# A nanobody against a Curtobacterium HIT family protein

The target is a HIT family protein from Curtobacterium.

Target sequence: MPTDCVFDDVPRASRLVEDGLVVALLDVNPVSPGHSLVVPKRHVVSWFEATADEVAAMTRLVRALKLVLDDRYRPDGYNVGFNDGSAAGQTVFHAHLHVIPRYGGDVPDPAGGIRHTVPGRGYYSPGTRPSHP

Starting nanobody, numbered sequentially along the chain: QVQLQESGGGLVQSGGSLRLSCAASRNKNIPIEMGWYRQAPGNQRELVASIDVGGRTKYVDSVKGRFTISRDIAENTVYLQMNSLNPEDTAVYYCKGEYEVGFRFTDYWGKGTQVTVSS

Backbone model:
């Protein structure tokens, strides 16, 4: 049912930027100031099922959103990504791209970035990388 | 929900220095802005200094060059270094934290700390 999805009917007051296919809004459970979502207006579960036009629109809207977030929050960096499938932690089955502003000092050592989604495997080994055992 | 705890106030002679600290309670959210306000008897509470999450600062004219605001984002703590104090700086100093969750803004205030500058 479309009315059971939080993204099927995003309130106009919640929309930071939008176009005909895609909307951006602040996350109601943010991990950082300015943590936002870019969401296709059509109910599609997976990014990989979005149309070429939708993917292009989402890409453009992420870039437009960055300008808004830069002006409002002045972050030092961003992590951008999505959770696709339950194994990757998707819990709302309407595709949404996370845009997470980062601020210098917000964690002790940010190296590895999104690699930390697999706990304990985010950091790199200096000078070498594991190969097949 | 968020509790702000100020420290570092007290009595100091004119020309002296104090360093105020304000720590936000164990809330995982990072405030979008933290700042210091002061209120002398008979006056309205006024902004002294603020710093936003991006590092931009604001100061009231009367303290520019004498006071420095800084923060430790990881500890949700803001500091006010107050140098070259004069009796006009005597006031209760309050810490303010501004939080944004979704499309809501919520302000939290500390209980205040007295700063008294003797001549």
């Amino acid at each position: 049912m479309p009315t059971d999805c939080v993204f099927d009917d995003v309130p106009r007051a919640s929309r930071l930027v939008e176009d005909g296919l895609v909307v951006a809004l602040l996350d109601v459970n943010p991990v950082s100031p300015g943590h936002s979502l870019v969401v296709p207006k059509r109910h599609v579960v997976s990014w990989f099922e979005a149309t070429a036009d939708e993917v292009a629109a989402m890409t453009r809207l992420v870039r437009a959103l960055k300008l808004v977030l830069d002006d409002r929050y002045r972050p030092d960096g961003y992590n951008v990504g999505f959770n696709d499938g339950s194994a990757a932690g998707q819990t709302v089955f309407h595709a949404h791209l996370h845009v997470i502003p980062r601020y210098g000092g917000d964690v002790p050592d940010p190296a590895g970035g999104i690699r930390h989604t697999v706990p304990g495997r985010g950091y790199y080994s200096p000078g070498t990388r594991p190969s097949h055992p | 929900q968020v509790q702000l705890q100020e420290s570092g106030g007290g009595l100091v002679q004119s020309g002296g220095s104090l360093r105020l600290s304000c720590a936000a309670s164990r809330n995982k959210n990072i405030p979008i802005e933290m700042g210091w306000y002061r209120q002398a008897p008979g006056n309205q509470r006024e902004l002294v200094a603020s710093i936003d999450v991006g590092g931009r600062t604001k100061y009231v004219d009367s303290v520019k060059g004498r006071f420095t605001i800084s923060r430790d984002i990881a500890e949700n703590t803001v500091y006010l270094q107050m140098n070259s104090l004069n009796p006009e700086d005597t006031a209760v100093y309050y810490c303010k934290g501004e939080y944004e969750v979704g499309f809501r803004f919520t302000d939290y205030w500390g209980k205040g700390t007295q700063v008294t500058v003797s001549s």

All structures and binding changes here come from computational prediction, and none was measured in the lab.

## CDR2 and CDR3

Round 1 tries V53T, which is predicted to be very harmful. In the starting design, the binder's Val53 rests against the target's Pro33 and Tyr103. Threonine has nearly the same shape, yet the model can no longer place the nanobody reliably. Trading a methyl for a hydroxyl probably costs too much in this hydrophobic spot.

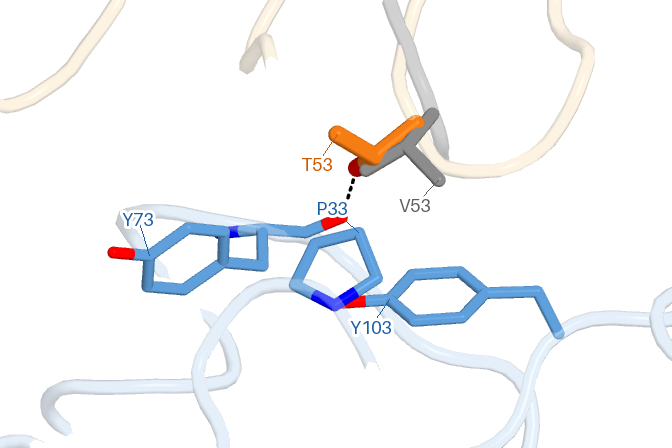
V53T beside target Pro33, Tyr73 and Tyr103, with the old side chain gray, the new one orange and target residues blue. These views use one predicted model apiece and draw its polar contacts as dashes; the text counts only contacts that most of the models share.

In round 2, D52G is predicted to be harmless. Neither aspartate nor glycine at this CDR2 position keeps steady contact with the target. The binder's framework residue Ile73 picks up target Tyr103 with no net benefit, so the starting design remains the incumbent, the best so far.

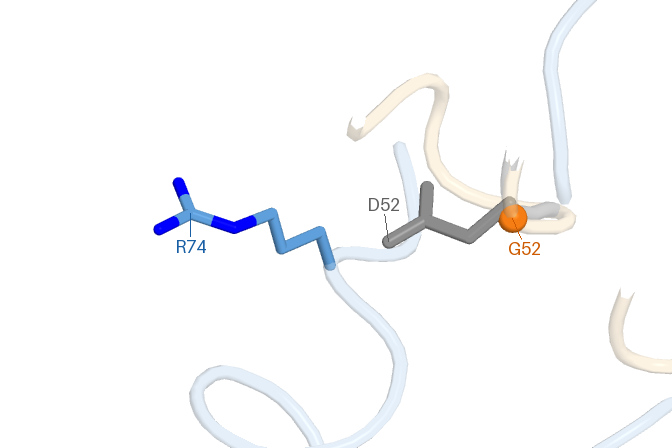
D52G near target Arg74.

Round 3 combines D52N/V53L/E100D/F103E and is predicted to bind far more weakly. No dependable pose emerges. The changes disturb the binder's Val53, its Phe103, which lay against target Ser14, and its Glu100, which formed a salt bridge with target Arg72 and a hydrogen bond to Tyr73. Any of them could be responsible.

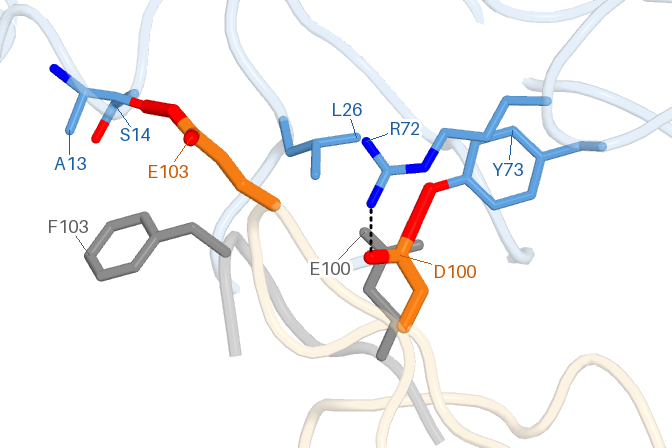
E100D/F103E with target Ser14, Leu26, Arg72 and Tyr73.

V101S/F105W, in round 4, leaves predicted binding about the same. In CDR3, Val101 only grazed target Val28 and Pro30, and serine now hydrogen-bonds to the Val28 backbone. Tryptophan gives up Phe105's faint contact with target Arg72. These look like marginal exchanges, and neither is kept.

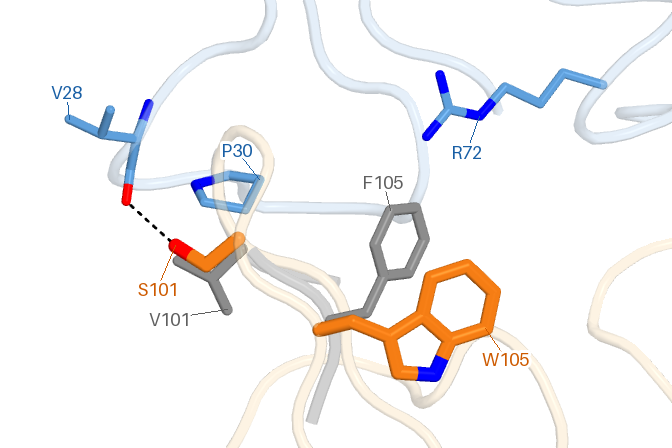
V101S/F105W with target Val28, Pro30 and Arg72.

## CDR1 and its neighbors

Round 5 brings N29L/G54Q/R56Q/E100N, a set predicted to be severely harmful. The binder's Asn29 only brushed target Pro30, but Gly54 made a backbone hydrogen bond with target Tyr73, Arg56 lay along target Arg74, and Glu100 held its salt bridge. With all of them replaced, the model finds no convincing arrangement, and the cause cannot be singled out.

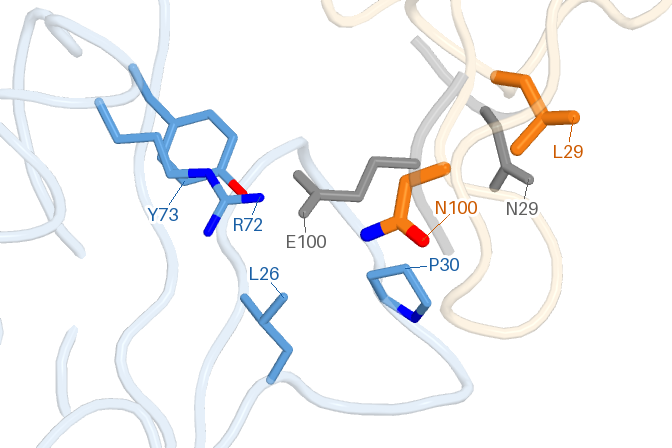
E100N/N29L laid onto the earlier design's pose, with target Leu26, Pro30, Arg72 and Tyr73.

Round 6 tests N29G alone, and it is predicted to bind more tightly. Glycine makes no steady contact itself. Elsewhere, the binder's Ile30 gains target Asp106 and framework Ala74 gains target Gly105, while Ile32 loses target Tyr73. Glycine's flexible backbone may let CDR1 settle more comfortably. This design becomes the incumbent.

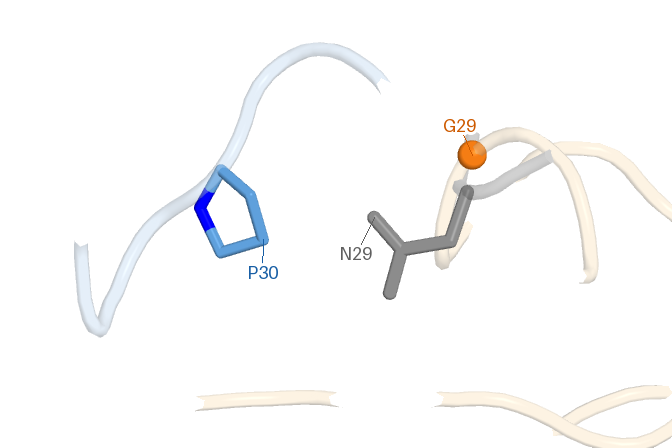
N29G near target Pro30.

## Around the target's Pro33 and Tyr73

V53A, in round 7, is predicted to weaken binding sharply. Alanine is nonpolar but probably too short to fill the space valine occupies against target Pro33 and Tyr103, and the pose becomes uncertain. Together with the threonine result, this suggests that the site needs both bulk and hydrophobicity.

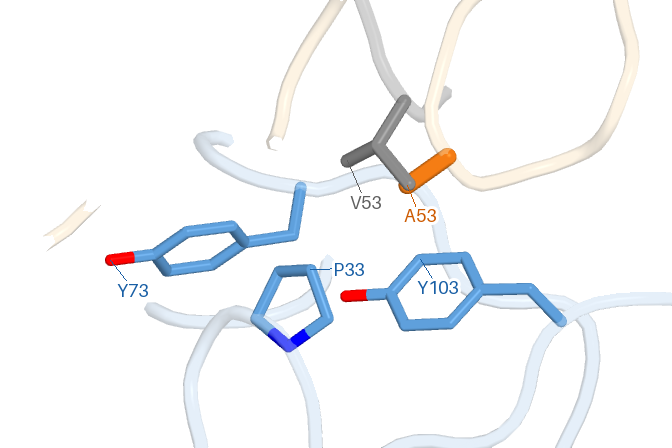
V53A with target Pro33, Tyr73 and Tyr103.

Round 8 makes G54D, and the prediction is much weaker binding, with no trustworthy pose. The binder's Gly54 comes close enough to target Tyr73 for their backbones to hydrogen-bond. A side chain may crowd that approach, or the loop may need a conformation that only glycine adopts easily.

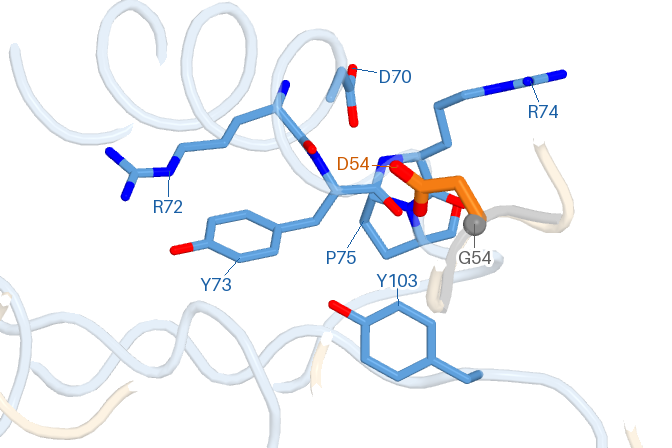
G54D laid onto the earlier design's pose, with target Asp70, Arg72, Tyr73, Arg74 and Tyr103.

In round 9, E100Q/V101Y is predicted to be helpful. Glutamine gives up the salt bridge with target Arg72 but preserves the hydrogen bond to Tyr73, so the charge appears dispensable here. The binder's Val101 had been touching target Val28, whereas tyrosine lies against Pro30, and aromatic rings often pair well with proline. The changes share the credit and both enter the incumbent.

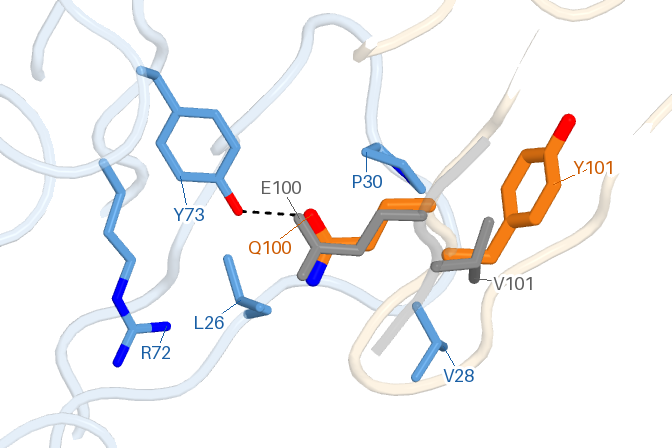
E100Q/V101Y with target Val28, Pro30, Arg72 and Tyr73.

Round 10's I30M/R56Y is predicted to be strongly harmful, and the nanobody docks differently. Its Ile30 had nestled against target Pro33 and Asp106, while methionine merely skims Val28. Its Arg56 had hydrogen-bonded to the backbones of target Asp71 and Arg72, despite the like charge of nearby Arg74. Tyrosine instead leans on Arg72 and Tyr73. Either loss could have dislodged the pose.

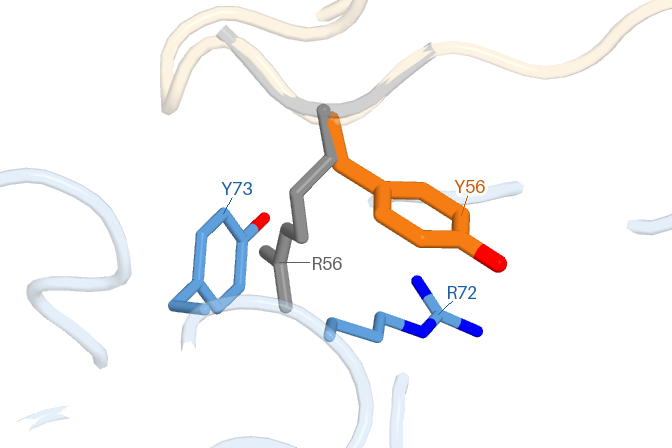
R56Y with target Arg72 and Tyr73, the old binder laid onto the new pose.

With V53I/F103L in round 11, predicted binding is essentially unchanged. Isoleucine covers target Pro33, Tyr73 and Tyr103 just as valine does in the incumbent, consistent with a need for a branched hydrophobe. Leucine exchanges the binder's Phe103 contacts with target Ser14, Leu16 and Leu26 for Ala13. The incumbent stays.

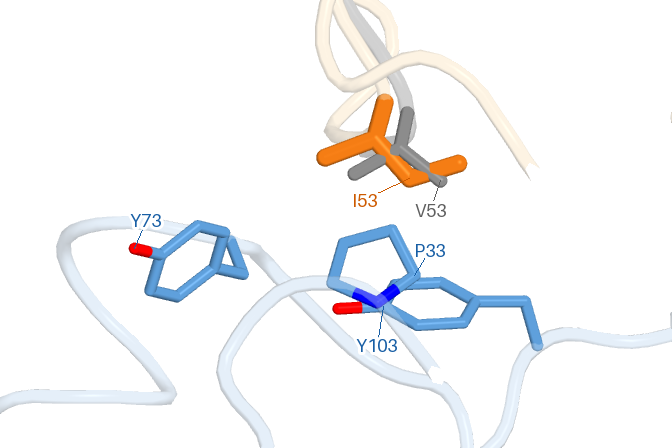
V53I with target Pro33, Tyr73 and Tyr103.

## CDR3 along the target's Asp27 to Pro30

Round 12 introduces D52G/F103P/F105Y/T106E and is predicted to bind more tightly. The binder's new Tyr105 hydrogen-bonds to target Arg72, which phenylalanine could not do. Pro103 sheds phenylalanine's packing and only lightly meets target Ser14 and Val28, though it may stiffen the loop. Binder positions 52 and 106 have no steady contacts before or after, and Arg56 loses its bond to the target's Arg72 backbone. The whole set is carried forward, with no single change isolated.

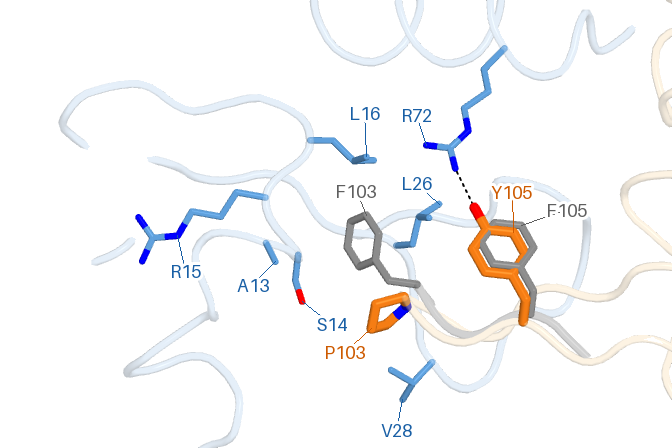
F103P/F105Y with target Ser14, Leu16, Leu26, Val28 and Arg72.

The reversion Y101V, in round 13, is predicted to be very harmful. Valine loses target Pro30, and the loop's contacts rearrange. The binder's Gln100 leaves target Tyr73 for Pro30 and the Asp27 backbone, Tyr105 bonds to Tyr73, and Gly102 loses its backbone bond with Asp27. The ring at position 101 seems to keep its neighbors in register.

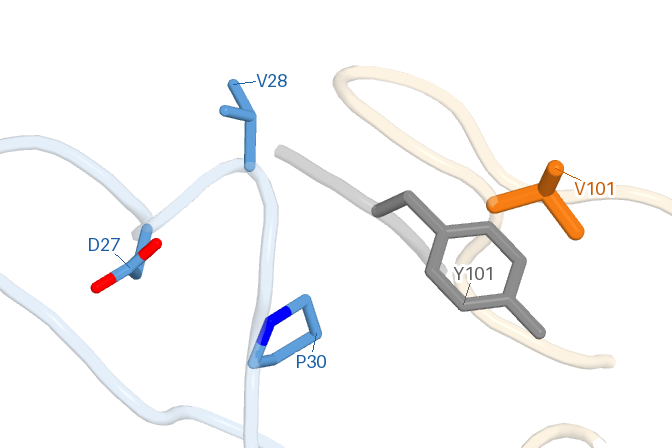
Y101V with target Asp27, Val28 and Pro30.

Round 14 tries G102M, for which much weaker binding is predicted. Methionine reaches target Leu26 and Val28, but the backbone hydrogen bond from the binder's Gly102 to target Asp27 disappears. The added hydrophobic contact apparently cannot repay the loss of that close backbone approach.

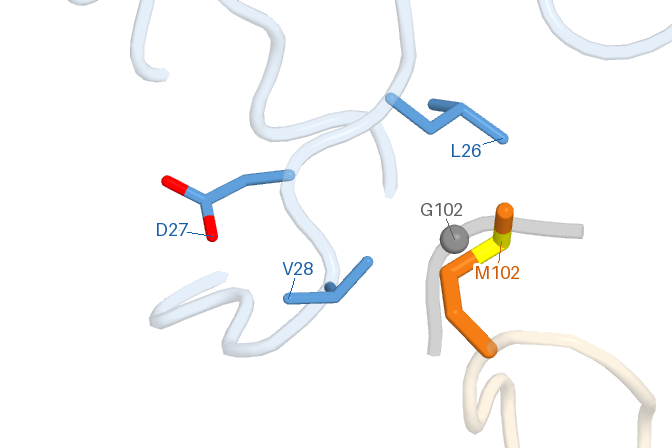
G102M with target Leu26, Asp27 and Val28.

## Across the three loops

I30L/G54L/R56K/G102E, in round 15, is predicted to be severely harmful and yields no reliable complex. It alters the binder's Ile30 and Arg56 and puts side chains on both glycines that bond to the target's backbone. Each glycine has already suffered when replaced alone, so these are plausible culprits.

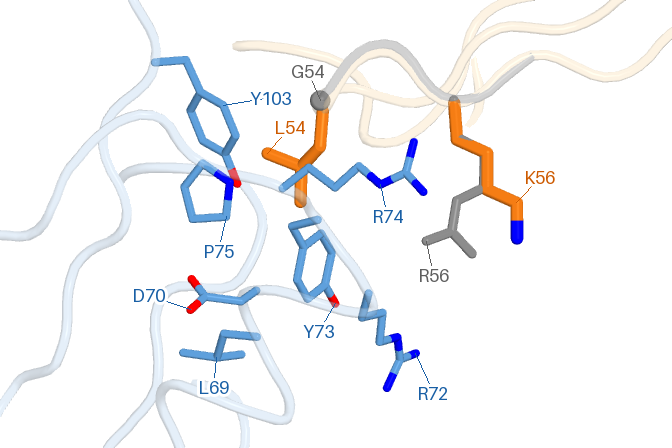
G54L/R56K laid onto the earlier design's pose, with target Asp70, Arg72, Tyr73, Arg74 and Tyr103.

Round 16 pairs I32Y/G102I and is predicted to bind far more weakly. The binder's Ile32 touches target Pro33 and Tyr73 in the incumbent, and tyrosine retains only Pro33. Ile102 behaves as methionine did, meeting target Leu26 and Val28 while forfeiting the Asp27 bond. That could explain the drop, leaving the effect of I32Y unclear.

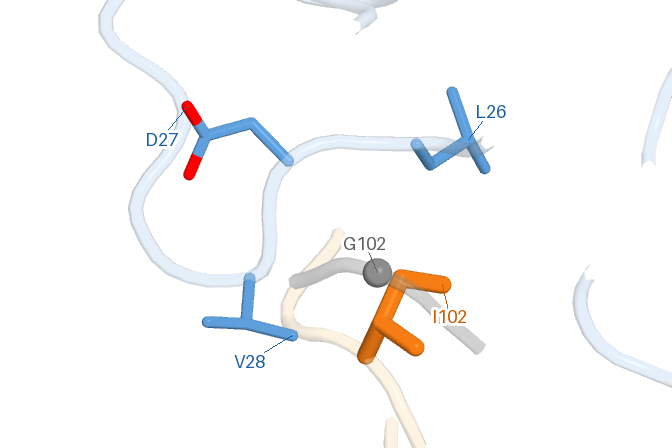
G102I with target Leu26, Asp27 and Val28.

In round 17, I30V/G54L/Y101N/G102A brings a large predicted loss, and the model cannot settle on a pose. The set shortens the binder's Ile30, removes the ring that covered target Pro30 and replaces both backbone-bonding glycines. Whether alanine alone would fit at position 102 remains open.

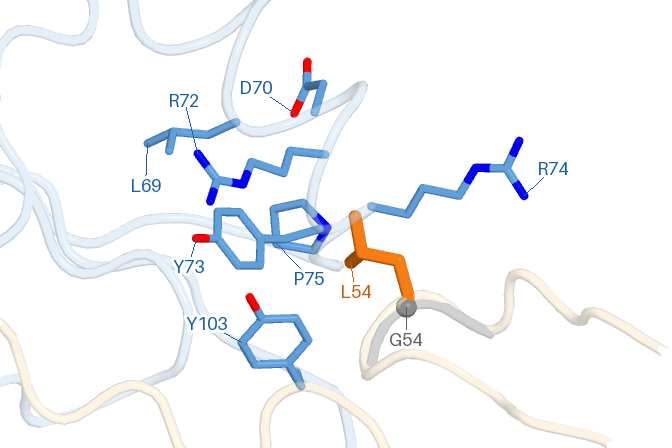
G54L laid onto the earlier design's pose, with target Asp70, Arg72, Tyr73, Arg74 and Tyr103.

Round 18 reverts G52D/Y105F, which is predicted to be harmless. Binder position 52 still has no steady contact. Phenylalanine loses the hydrogen bond to target Arg72, while the binder's Arg56 regains that residue's backbone. This suggests that round 12's gain owes more to F103P, T106E or both, though their contacts do not explain it. The incumbent stands.

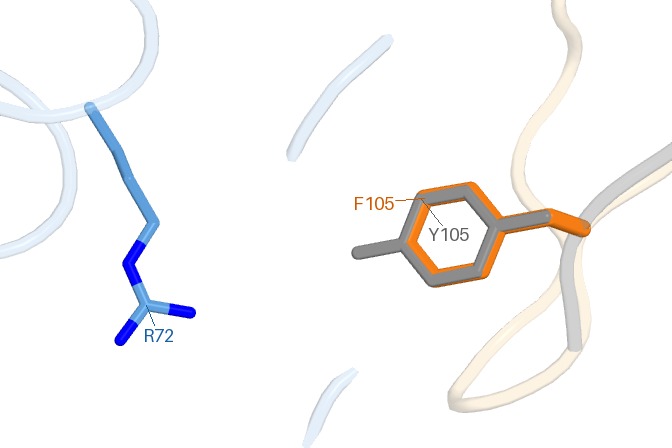
Y105F beside target Arg72.

## What the target wants

The best design is the one from round 12, carrying N29G/D52G/E100Q/V101Y/F103P/F105Y/T106E. It is predicted to bind far more tightly than the start, with a confidently modelled interface.

Final sequence: QVQLQESGGGLVQSGGSLRLSCAASRNKGIPIEMGWYRQAPGNQRELVASIGVGGRTKYVDSVKGRFTISRDIAENTVYLQMNSLNPEDTAVYYCKGEYQYGPRYEDYWGKGTQVTVSS

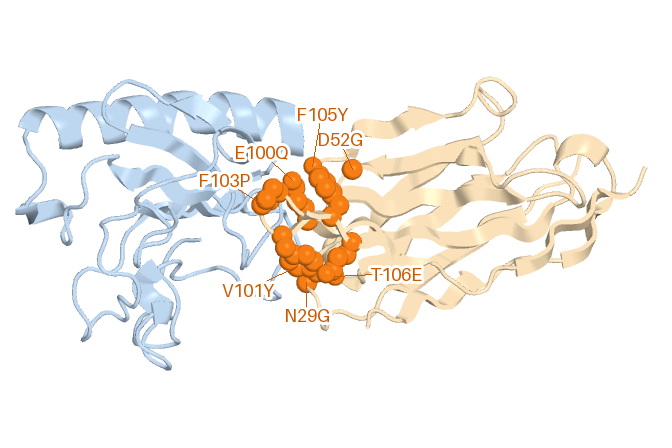
The whole final complex, with the target pale blue, the binder pale orange and side chains that differ from the start as orange spheres.

The predictions favor a branched hydrophobe, valine or isoleucine, at binder position 53, against target Pro33, Tyr73 and Tyr103. They favor glycine at binder positions 54 and 102, where the backbone bonds to target Tyr73 and Asp27. In CDR3 they also favor Tyr101 over target Pro30, alongside a hydrogen-bonding Gln100 facing target Tyr73. In CDR1, Gly29 appears to help indirectly.

The binder's Ile30 and Ile32 flank target Pro33, and its Arg56 bonds to the target's Asp71 backbone. They seem worth keeping, although they were only ever changed in combination. Its Arg26, Ile73 and Ala74 meet the target's Gly105 and Asp106 loop but were never varied. Binder positions 52, 103 and 105 look more forgiving.

The predictions argue against a small or polar residue at binder position 53, against shrinking Tyr101, and against adding side chains to Gly54 or Gly102, even when doing so creates new hydrophobic contacts.